Mutations in a minibinder against a PPOX class F420-dependent oxidoreductase

The starting design was a helical minibinder of 83 residues that could not be placed with confidence on its target, a PPOX class F420-dependent oxidoreductase from Acidimicrobiales. All structures and outcomes described here were computed, and none was measured.

Target sequence: MATIPSPAQTLLGSDAVAHVWTTNPDGSPQVSVVWVIAQEDEIVFGCDGDSVKARNLATDPSILLSIEDTERNERGFQRHLVIRGKARIEPGPDPELMDKLAVKYTGLKRHPLAMRDSPSALIVRVTIDRISGVGPWIDESD

Starting design: SEEFSEEELEEAEDAVTIFAAKVFRKIARGGSREEILALFRDLFGYLDRRDPRRIELVKKAFKRLLDPDLADFFLEEFEEALQ

Here is the predicted structure of the unmutated complex.
């Protein structure tokens, strides 16, 4: 179980979107986009309870997140954060959490998506198993 | 309204998620009405202009993802961009 390094906290606190990878019943990958926030070494996002990702995570909690940074390293490679973990699904809605996401991604004080108040909304919390990618969130030493 | 597959709906909703954040950031930074409409025109151009099925899919995604007042705003601006 890994903690979130400070440089990864900085990227997760930015307006960079996360690509979420879940596993379909037939074993193929499913990809979608979410807004994320880091809380106490977990990565948190909301989703509709009727979404493909919600159904997939209910049967296989394995999840991968990919976040691109706008920065490149000294060799010119695009920085990106890759997080492999396990999802825990909690009932929503959570308007306060959603509003924090809205400030971060849109500048609005109120989250603009319907799931902010929807009784079918879910909160997904990701416990981190491994961090990889290109950037200061791994021990590149240089 | 037309029935869309789950894959089509998710792709459209992902696109709207990215697009909506772009629009709201432009508003928050004092963007003009013309600059905001330009974002909607760019979205329309990306949707292979004049494909009514894809236009309907995006409109459905606006209604599903956004609060009703914001969905109405996006639909009005999108219709304006279509002319």
């Amino acid at each position: 179980m890994a903690t979130i390094p400070s440089p990864a906290q900085t990227l997760l606190g930015s307006d960079a979107v996360a690509h979420v990878w879940t596993t379909n019943p037939d074993g193929s990958p499913q990809v979608s986009v979410v807004w994320v926030i880091a809380q106490e070494d977990e990565i948190v996002f909301g989703c509709d309870g009727d979404s493909v990702k919600a159904r997939n995570l209910a049967t296989d909690p394995s999840i991968l997140l990919s976040i691109e940074d706008t920065e490149r390293n000294e060799r010119g490679f695009q920085r990106h954060l890759v997080i492999r973990g396990k999802a825990r699904i909690e009932p929503g809605p959570d308007p306060e959490l959603m509003d924090k996401l809205a400030v971060k991604y849109t500048g609005l004080k109120r989250h603009p998506l319907a799931m902010r108040d929807s009784p079918s909304a879910l909160i997904v919390r990701v416990t981190i198993d491994r961090i990889s990618g290109v950037g200061p969130w791994i021990d590149e030493s240089d | 309204s037309e029935e869309f597959s789950e894959e089509e709906l998710e792709e459209a909703e992902d696109a709207v998620t990215i697009f909506a954040a772009k629009v709201f950031r432009k508003i928050a930074r004092g963007g003009s009405r013309e600059e905001i409409l330009a974002l909607f025109r760019d979205l329309f151009g990306y949707l292979d202009r004049r494909d009514p099925r894809r236009i309907e899919l995006v409109k459905k995604a606006f209604k599903r993802l956004l609060d009703p007042d914001l969905a109405d705003f996006f639909l009005e601006e999108f219709e304006e961009a279509l002319q």

Each step mutated the binder, beginning from the best design so far, and was judged against that design.

Step 1. E10Y and R25N: a worse predicted binder. Both mutations removed a charge from helix 1, one introducing an aromatic ring and the other a short amide. Neither design had a reliable position on the target, so contacts could not explain the decline. The starting design was retained.

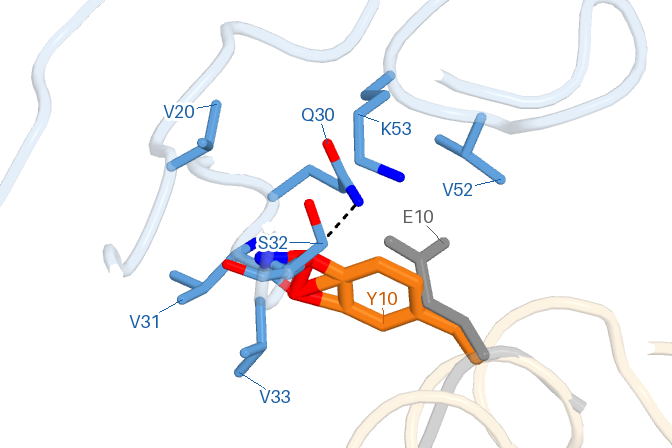
Binder mutation E10Y, with the old side chain in gray, the new one in orange and target residues, including Q30, S32 and K53, in blue. The close-ups each come from a single predicted structure, whose polar contacts are dashed; the discussion ignores those that don't recur across predictions.

Step 2. The binder carrying I18S and L66S was predicted to underperform the starting design in binding the target. Small polar serines replaced hydrophobic side chains in helix 1 and in the loop after helix 3. This may have removed useful packing surface, but the binder's placement remained too uncertain to tell. Both mutations were dropped.

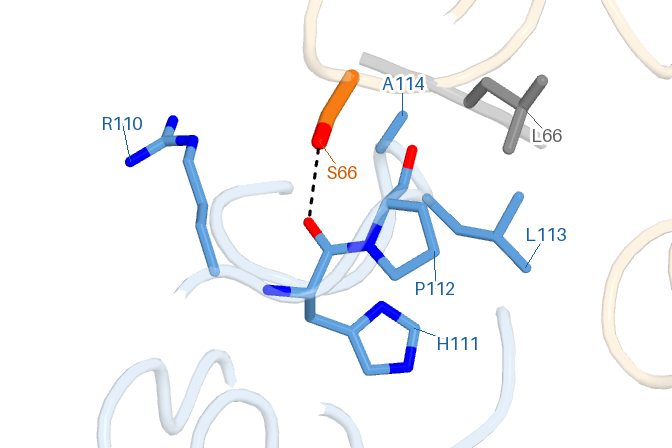
Binder mutation L66S with target residues P112, L113 and A114.

Step 3. The A21E variant was expected to bind less strongly. A methyl group on helix 1 became a longer, negatively charged side chain, which is generally costly to bury. There was still no dependable model of the interface against which to check that explanation, and A21 stayed.

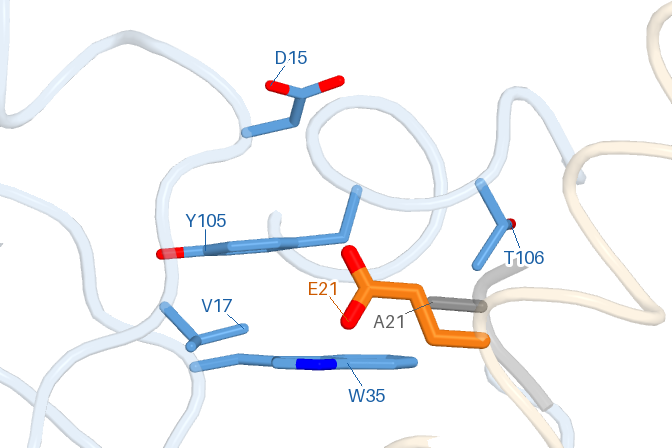
Binder mutation A21E with target residues D15, W35, Y105 and T106.

Step 4. E6M and D14V: weaker predicted binding. Two acidic residues of helix 1 became hydrophobic. With the binding geometry unresolved before and after, the loss could not be traced to a contact or to either mutation, and the starting design remained the best so far.

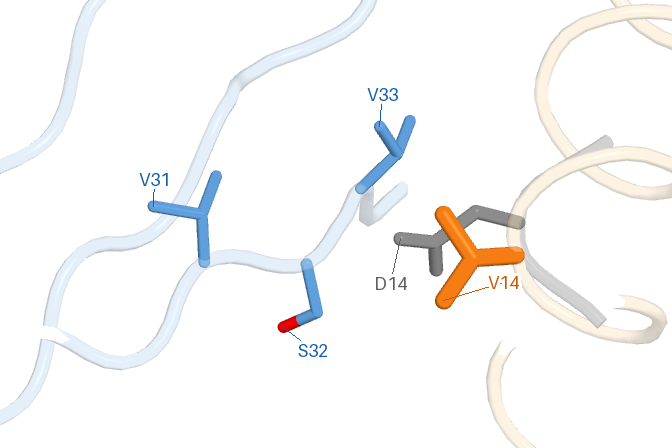
Binder mutation D14V with target residues V31, S32 and V33.

Step 5. With E6A and E7Q, the binder outperformed the starting design in computed binding, and it now sat in a well-defined position. On helix 1, A6 grazed target V52 and R55, while Q7 hydrogen-bonded to target Q30. The new bond, the smaller side chain or the reduced negative charge could each have helped. Both mutations were carried forward.

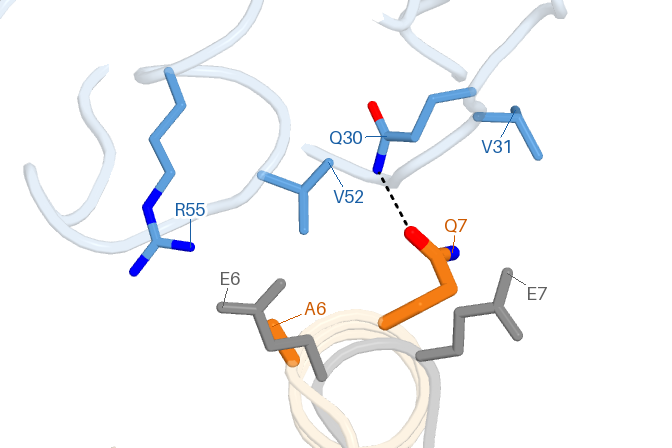
Binder mutations E6A and E7Q with target residues Q30, V52 and R55.

Step 6. The D14P variant was predicted to bind far less strongly. Binder D14 had rested against target strand residues S32 and V33 and hydrogen-bonded to the V33 backbone; with proline, the binder could no longer be placed reliably. Proline cannot make that side-chain bond and may also have distorted this part of helix 1. D14 was retained.

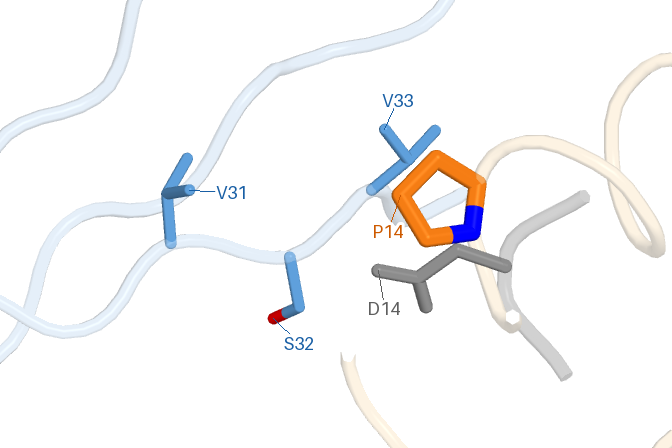
Binder mutation D14P with target residues V31, S32 and V33.

Step 7. E10K: a far worse predicted binder. Binder E10 had formed a salt bridge with target K53 and hydrogen bonds with target Q30, S32 and the V52 backbone. The lysine variant had no well-defined placement and was discarded. Reversing the charge probably replaced attraction to K53 with repulsion, while removing the acceptor for those hydrogen bonds.

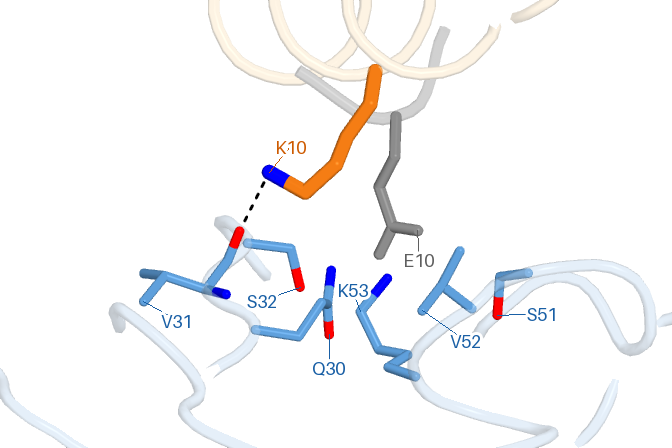
Binder mutation E10K with target residues Q30, S32, V52 and K53.

Step 8. The binder carrying A21P was predicted to outperform the best design so far. Binder A21 had only brushed target W35, Y105 and T106, whereas P21 packed against W35 and T106. The backbone of binder T17 also gained a hydrogen bond to target W35, although binder Q7 and E10 lost theirs to target Q30. Proline often disrupts helices, but here its compact ring seemed to suit the aromatic surface. Lacking an amide hydrogen, it may also have freed the T17 carbonyl, one turn earlier, to bond with the target. A21P was kept.

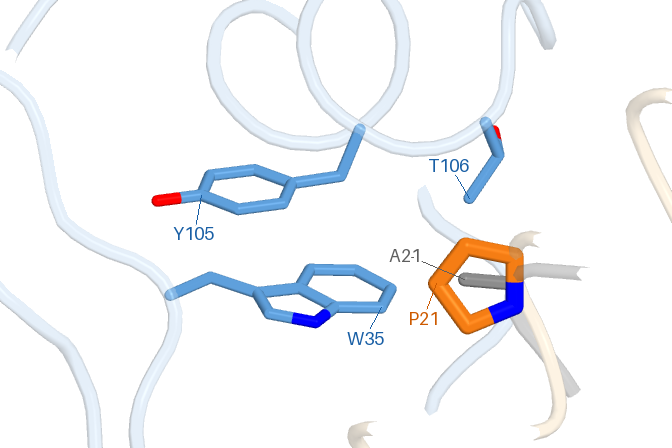
Binder mutation A21P with target residues W35, Y105 and T106.

Step 9. The L65F variant was expected to bind more strongly, and was adopted. At the end of helix 3, F65 preserved a backbone-to-backbone hydrogen bond with target A114 but lost the leucine's contact with target L113, so local contacts did not explain the gain. Farther away, binder E10 recovered its bond to target Q30, met S51 and bonded to the K53 backbone, suggesting a small shift in how the binder sat.

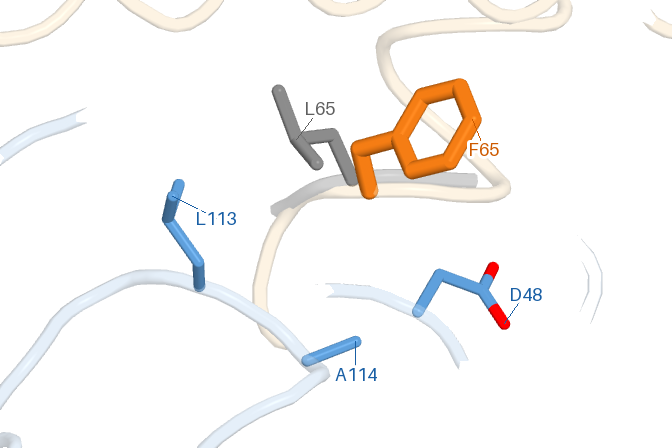
Binder mutation L65F with target residues D48, L113 and A114.

Step 10. R25Y: a worse binder by prediction. On helix 1, tyrosine preserved the arginine's hydrogen bond to the target Y105 backbone and its contact with target T106, and added packing against Y105. However, the salt bridge to target D15 disappeared, and binder T17 lost touch with target V34. The charge pair was probably worth more than the added packing, and R25 stayed.

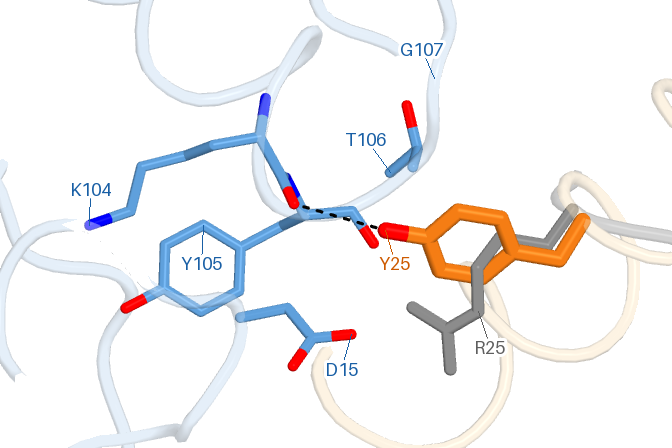
Binder mutation R25Y with target residues D15, Y105 and T106.

Step 11. With P21V, the binder fell short of the best design so far in modelled binding. Valine still lay against target W35 and T106, but binder T17 lost its backbone bond to W35 and its packing against target V33 and V34. This fitted the idea that proline's effect on the helix backbone mattered beyond its nonpolar surface. P21 was retained.

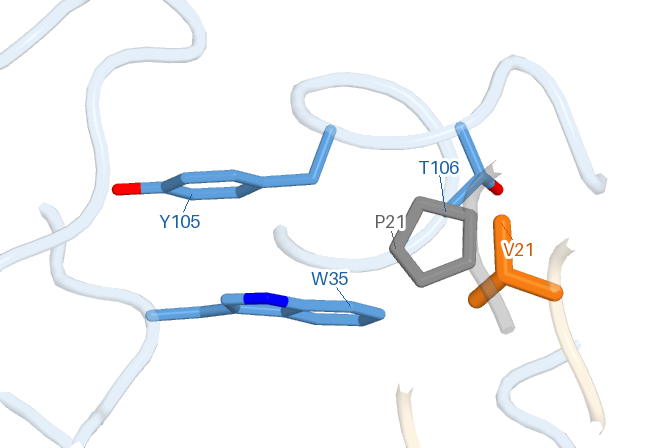
Binder mutation P21V with target residues W35, Y105 and T106.

Step 12. The T17M and D67K variant was predicted to bind more strongly. On helix 1, M17 kept the contacts with target V34 and W35, gave up V33 and reached L113. In the binder's loop, D67 had sat near the like charge of target D117; K67 formed a salt bridge with it and lay along target P112, L113 and R116, despite the arginine's positive charge. The backbone bond to P112 persisted. Longer hydrophobic reach and better charge pairing were both plausible causes, and both mutations were kept.

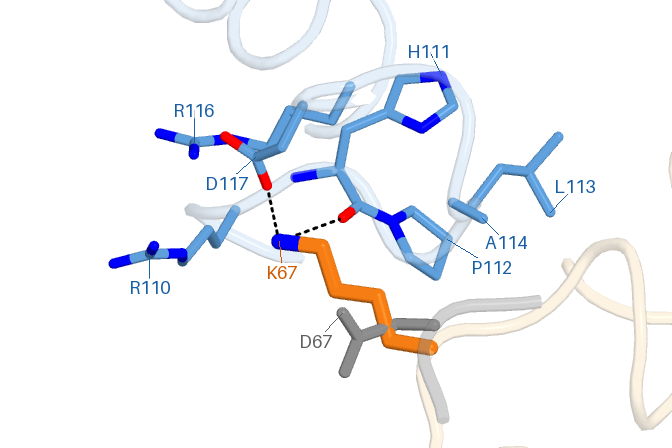
Binder mutation D67K with target residues P112, L113, R116 and D117.

Step 13. F65D and K67H: about the same predicted binding. H67 lost the salt bridge to target D117 and the packing against target L113 and R116, but also escaped the like charge of R116. Binder E10 lost its bond to target Q30. Both mutated positions kept their backbone bonds, to target A114 and P112 respectively, which may explain why such different side chains were tolerated. The best design so far was unchanged.

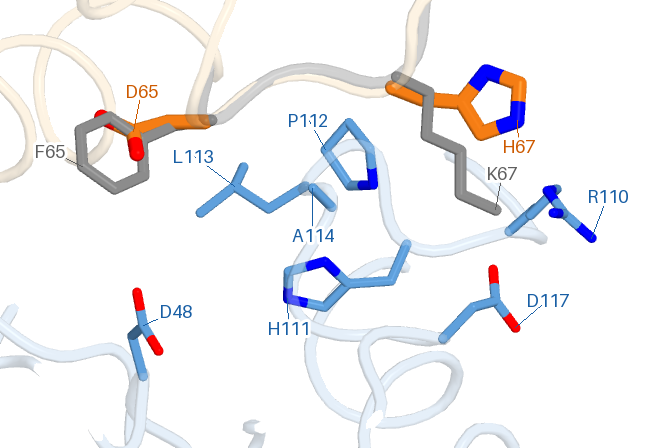
Binder mutations F65D and K67H with target residues P112, A114 and D117.

Step 14. The binder carrying D14S surpassed the best design so far in predicted binding. Serine kept the packing against target V33 and the hydrogen bond to its backbone, and gained no new partner. A small, neutral hydroxyl probably made this bond at a lower cost in shed water than a carboxylate did. Neither valine nor proline, tried here earlier, offered such a group. D14S was carried forward.

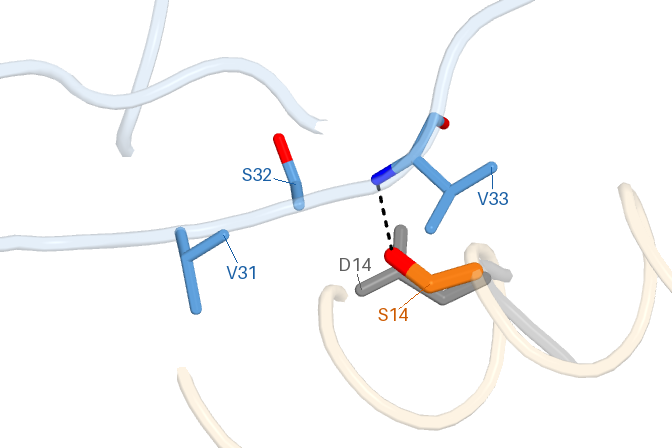
Binder mutation D14S with target residues V31, S32 and V33.

Step 15. The R64Y and F65Q variant was expected to bind far less strongly. On helix 3, Y64 met target A114 and Q65 lay against target P112, L113 and A114, but the R64 salt bridge to target D48 and the backbone bond from position 65 to A114 were gone. Binder P21 also shifted from target T106 to Y105, and binder K67 left target R116. The new packing apparently could not replace the polar anchors, though neither mutation could be blamed alone. Both were dropped.

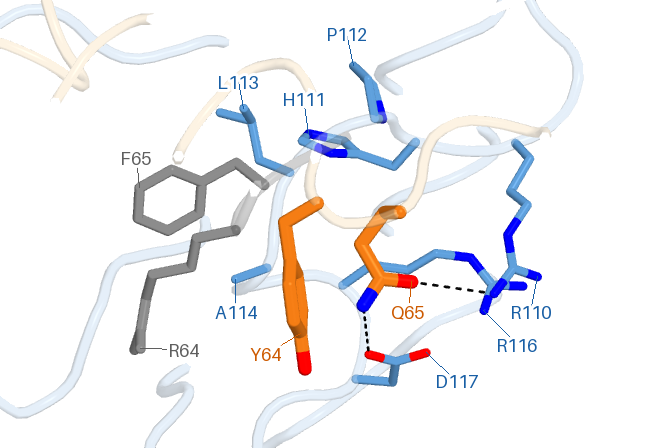
Binder mutations R64Y and F65Q, with the old binder laid onto the new pose, alongside target residues P112, L113 and A114.

Step 16. P21D: much weaker predicted binding. Proline had packed against target W35 and T106, whereas the aspartate variant had no trustworthy placement. Together with A21E, this suggested that an acidic side chain was poorly suited to this largely aromatic patch. P21 stayed.

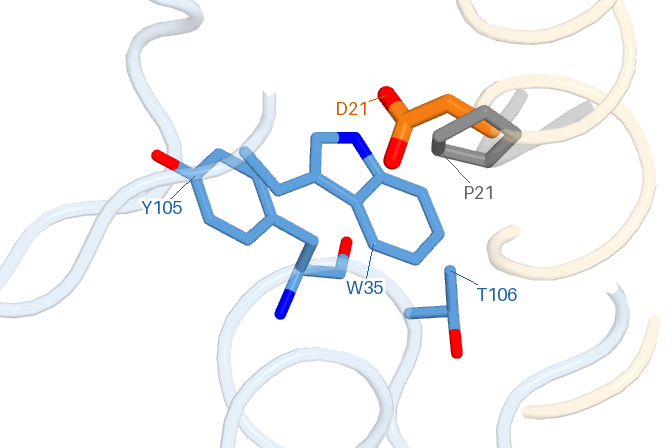
Binder mutation P21D with target residues W35, Y105 and T106.

Step 17. With Q7K and E10Q, the binder fell far below the best design so far in computed binding. Q7 had made only glancing contacts, and K7 made no consistent ones. Q10 still bonded to target Q30, touched S32 and added a bond to the V31 backbone, but lost the salt bridge to target K53 and the bonds to the V52 and K53 backbones. Loss of the negative charge was the likely cause, in line with E10K, although Q7K may have contributed. Neither was kept.

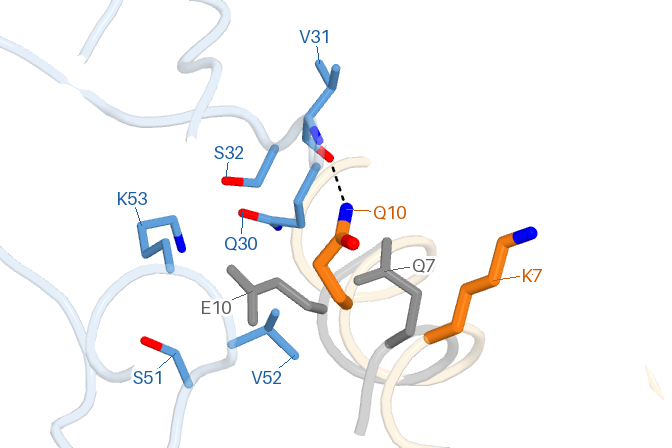
Binder mutations Q7K and E10Q with target residues Q30, V31, V52 and K53.

Step 18. The L66F and L70V variant was predicted to bind more strongly. In the binder's loop, L66 had touched target L113, while F66 covered both P112 and L113; V70 on helix 4 preserved the contact with P112. Elsewhere, binder R25 gained a bond to the target K104 backbone, and binder P21 moved from target T106 to Y105. The broader ring may have fitted the nonpolar target loop better, with valine making room, but the mutations were not tested apart. Both were kept.

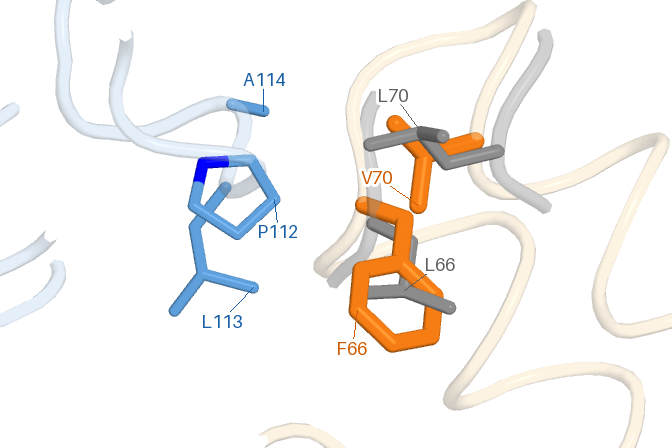
Binder mutations L66F and L70V with target residues P112, L113 and A114.

The best design overall came from step 18 and carried E6A, E7Q, D14S, T17M, A21P, L65F, L66F, D67K and L70V. Its interface was modelled with confidence, and its predicted binding was far better than that of the starting design.

Final design: SEEFSAQELEEAESAVMIFAPKVFRKIARGGSREEILALFRDLFGYLDRRDPRRIELVKKAFKRFFKPDVADFFLEEFEEALQ

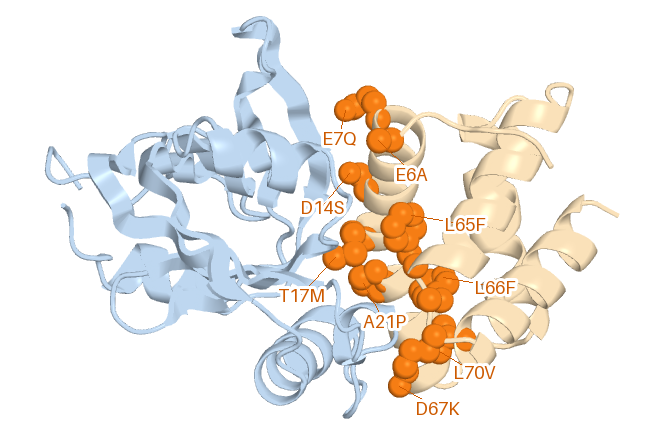
The final complex, with the target in pale blue, the binder in pale orange and the side chains that differ from the start as orange spheres.

The predictions favored a binder that laid helix 1 along target residues Q30 to W35, with a charge pair at either end of that contact. Binder position 10 favored glutamate, facing target K53 and the nearby backbone, and position 25 favored arginine, facing target D15. Between them, the preferred residues were a small, neutral hydrogen-bonding serine at 14, against target V33, and proline at 21, against target W35. A long hydrophobic side chain at 17, introduced with a second mutation, spanned target W35 and L113.

A second patch joined binder positions 64 to 70 to the target. Here the favored designs kept binder R64 paired with target D48, and in the final model with D50 as well, and held backbone hydrogen bonds from binder 65 and 67 to target A114 and P112. Nonpolar side chains at binder 66 and 70 covered target P112, with 66 also reaching L113. Side-chain identity at 65 and 67 seemed less restricted, and the salt bridge from binder K67 to target D117 was absent from the final model.

The predictions disfavored a positive charge at binder position 10, proline at 14, acidic residues or valine in place of proline at 21, and tyrosine at 25. On the less direct evidence of paired mutations, they also argued against neutralizing E10, replacing the hydrophobic residues at 18 and 66 with serine, and trading the polar anchors at 64 and 65 for packing alone.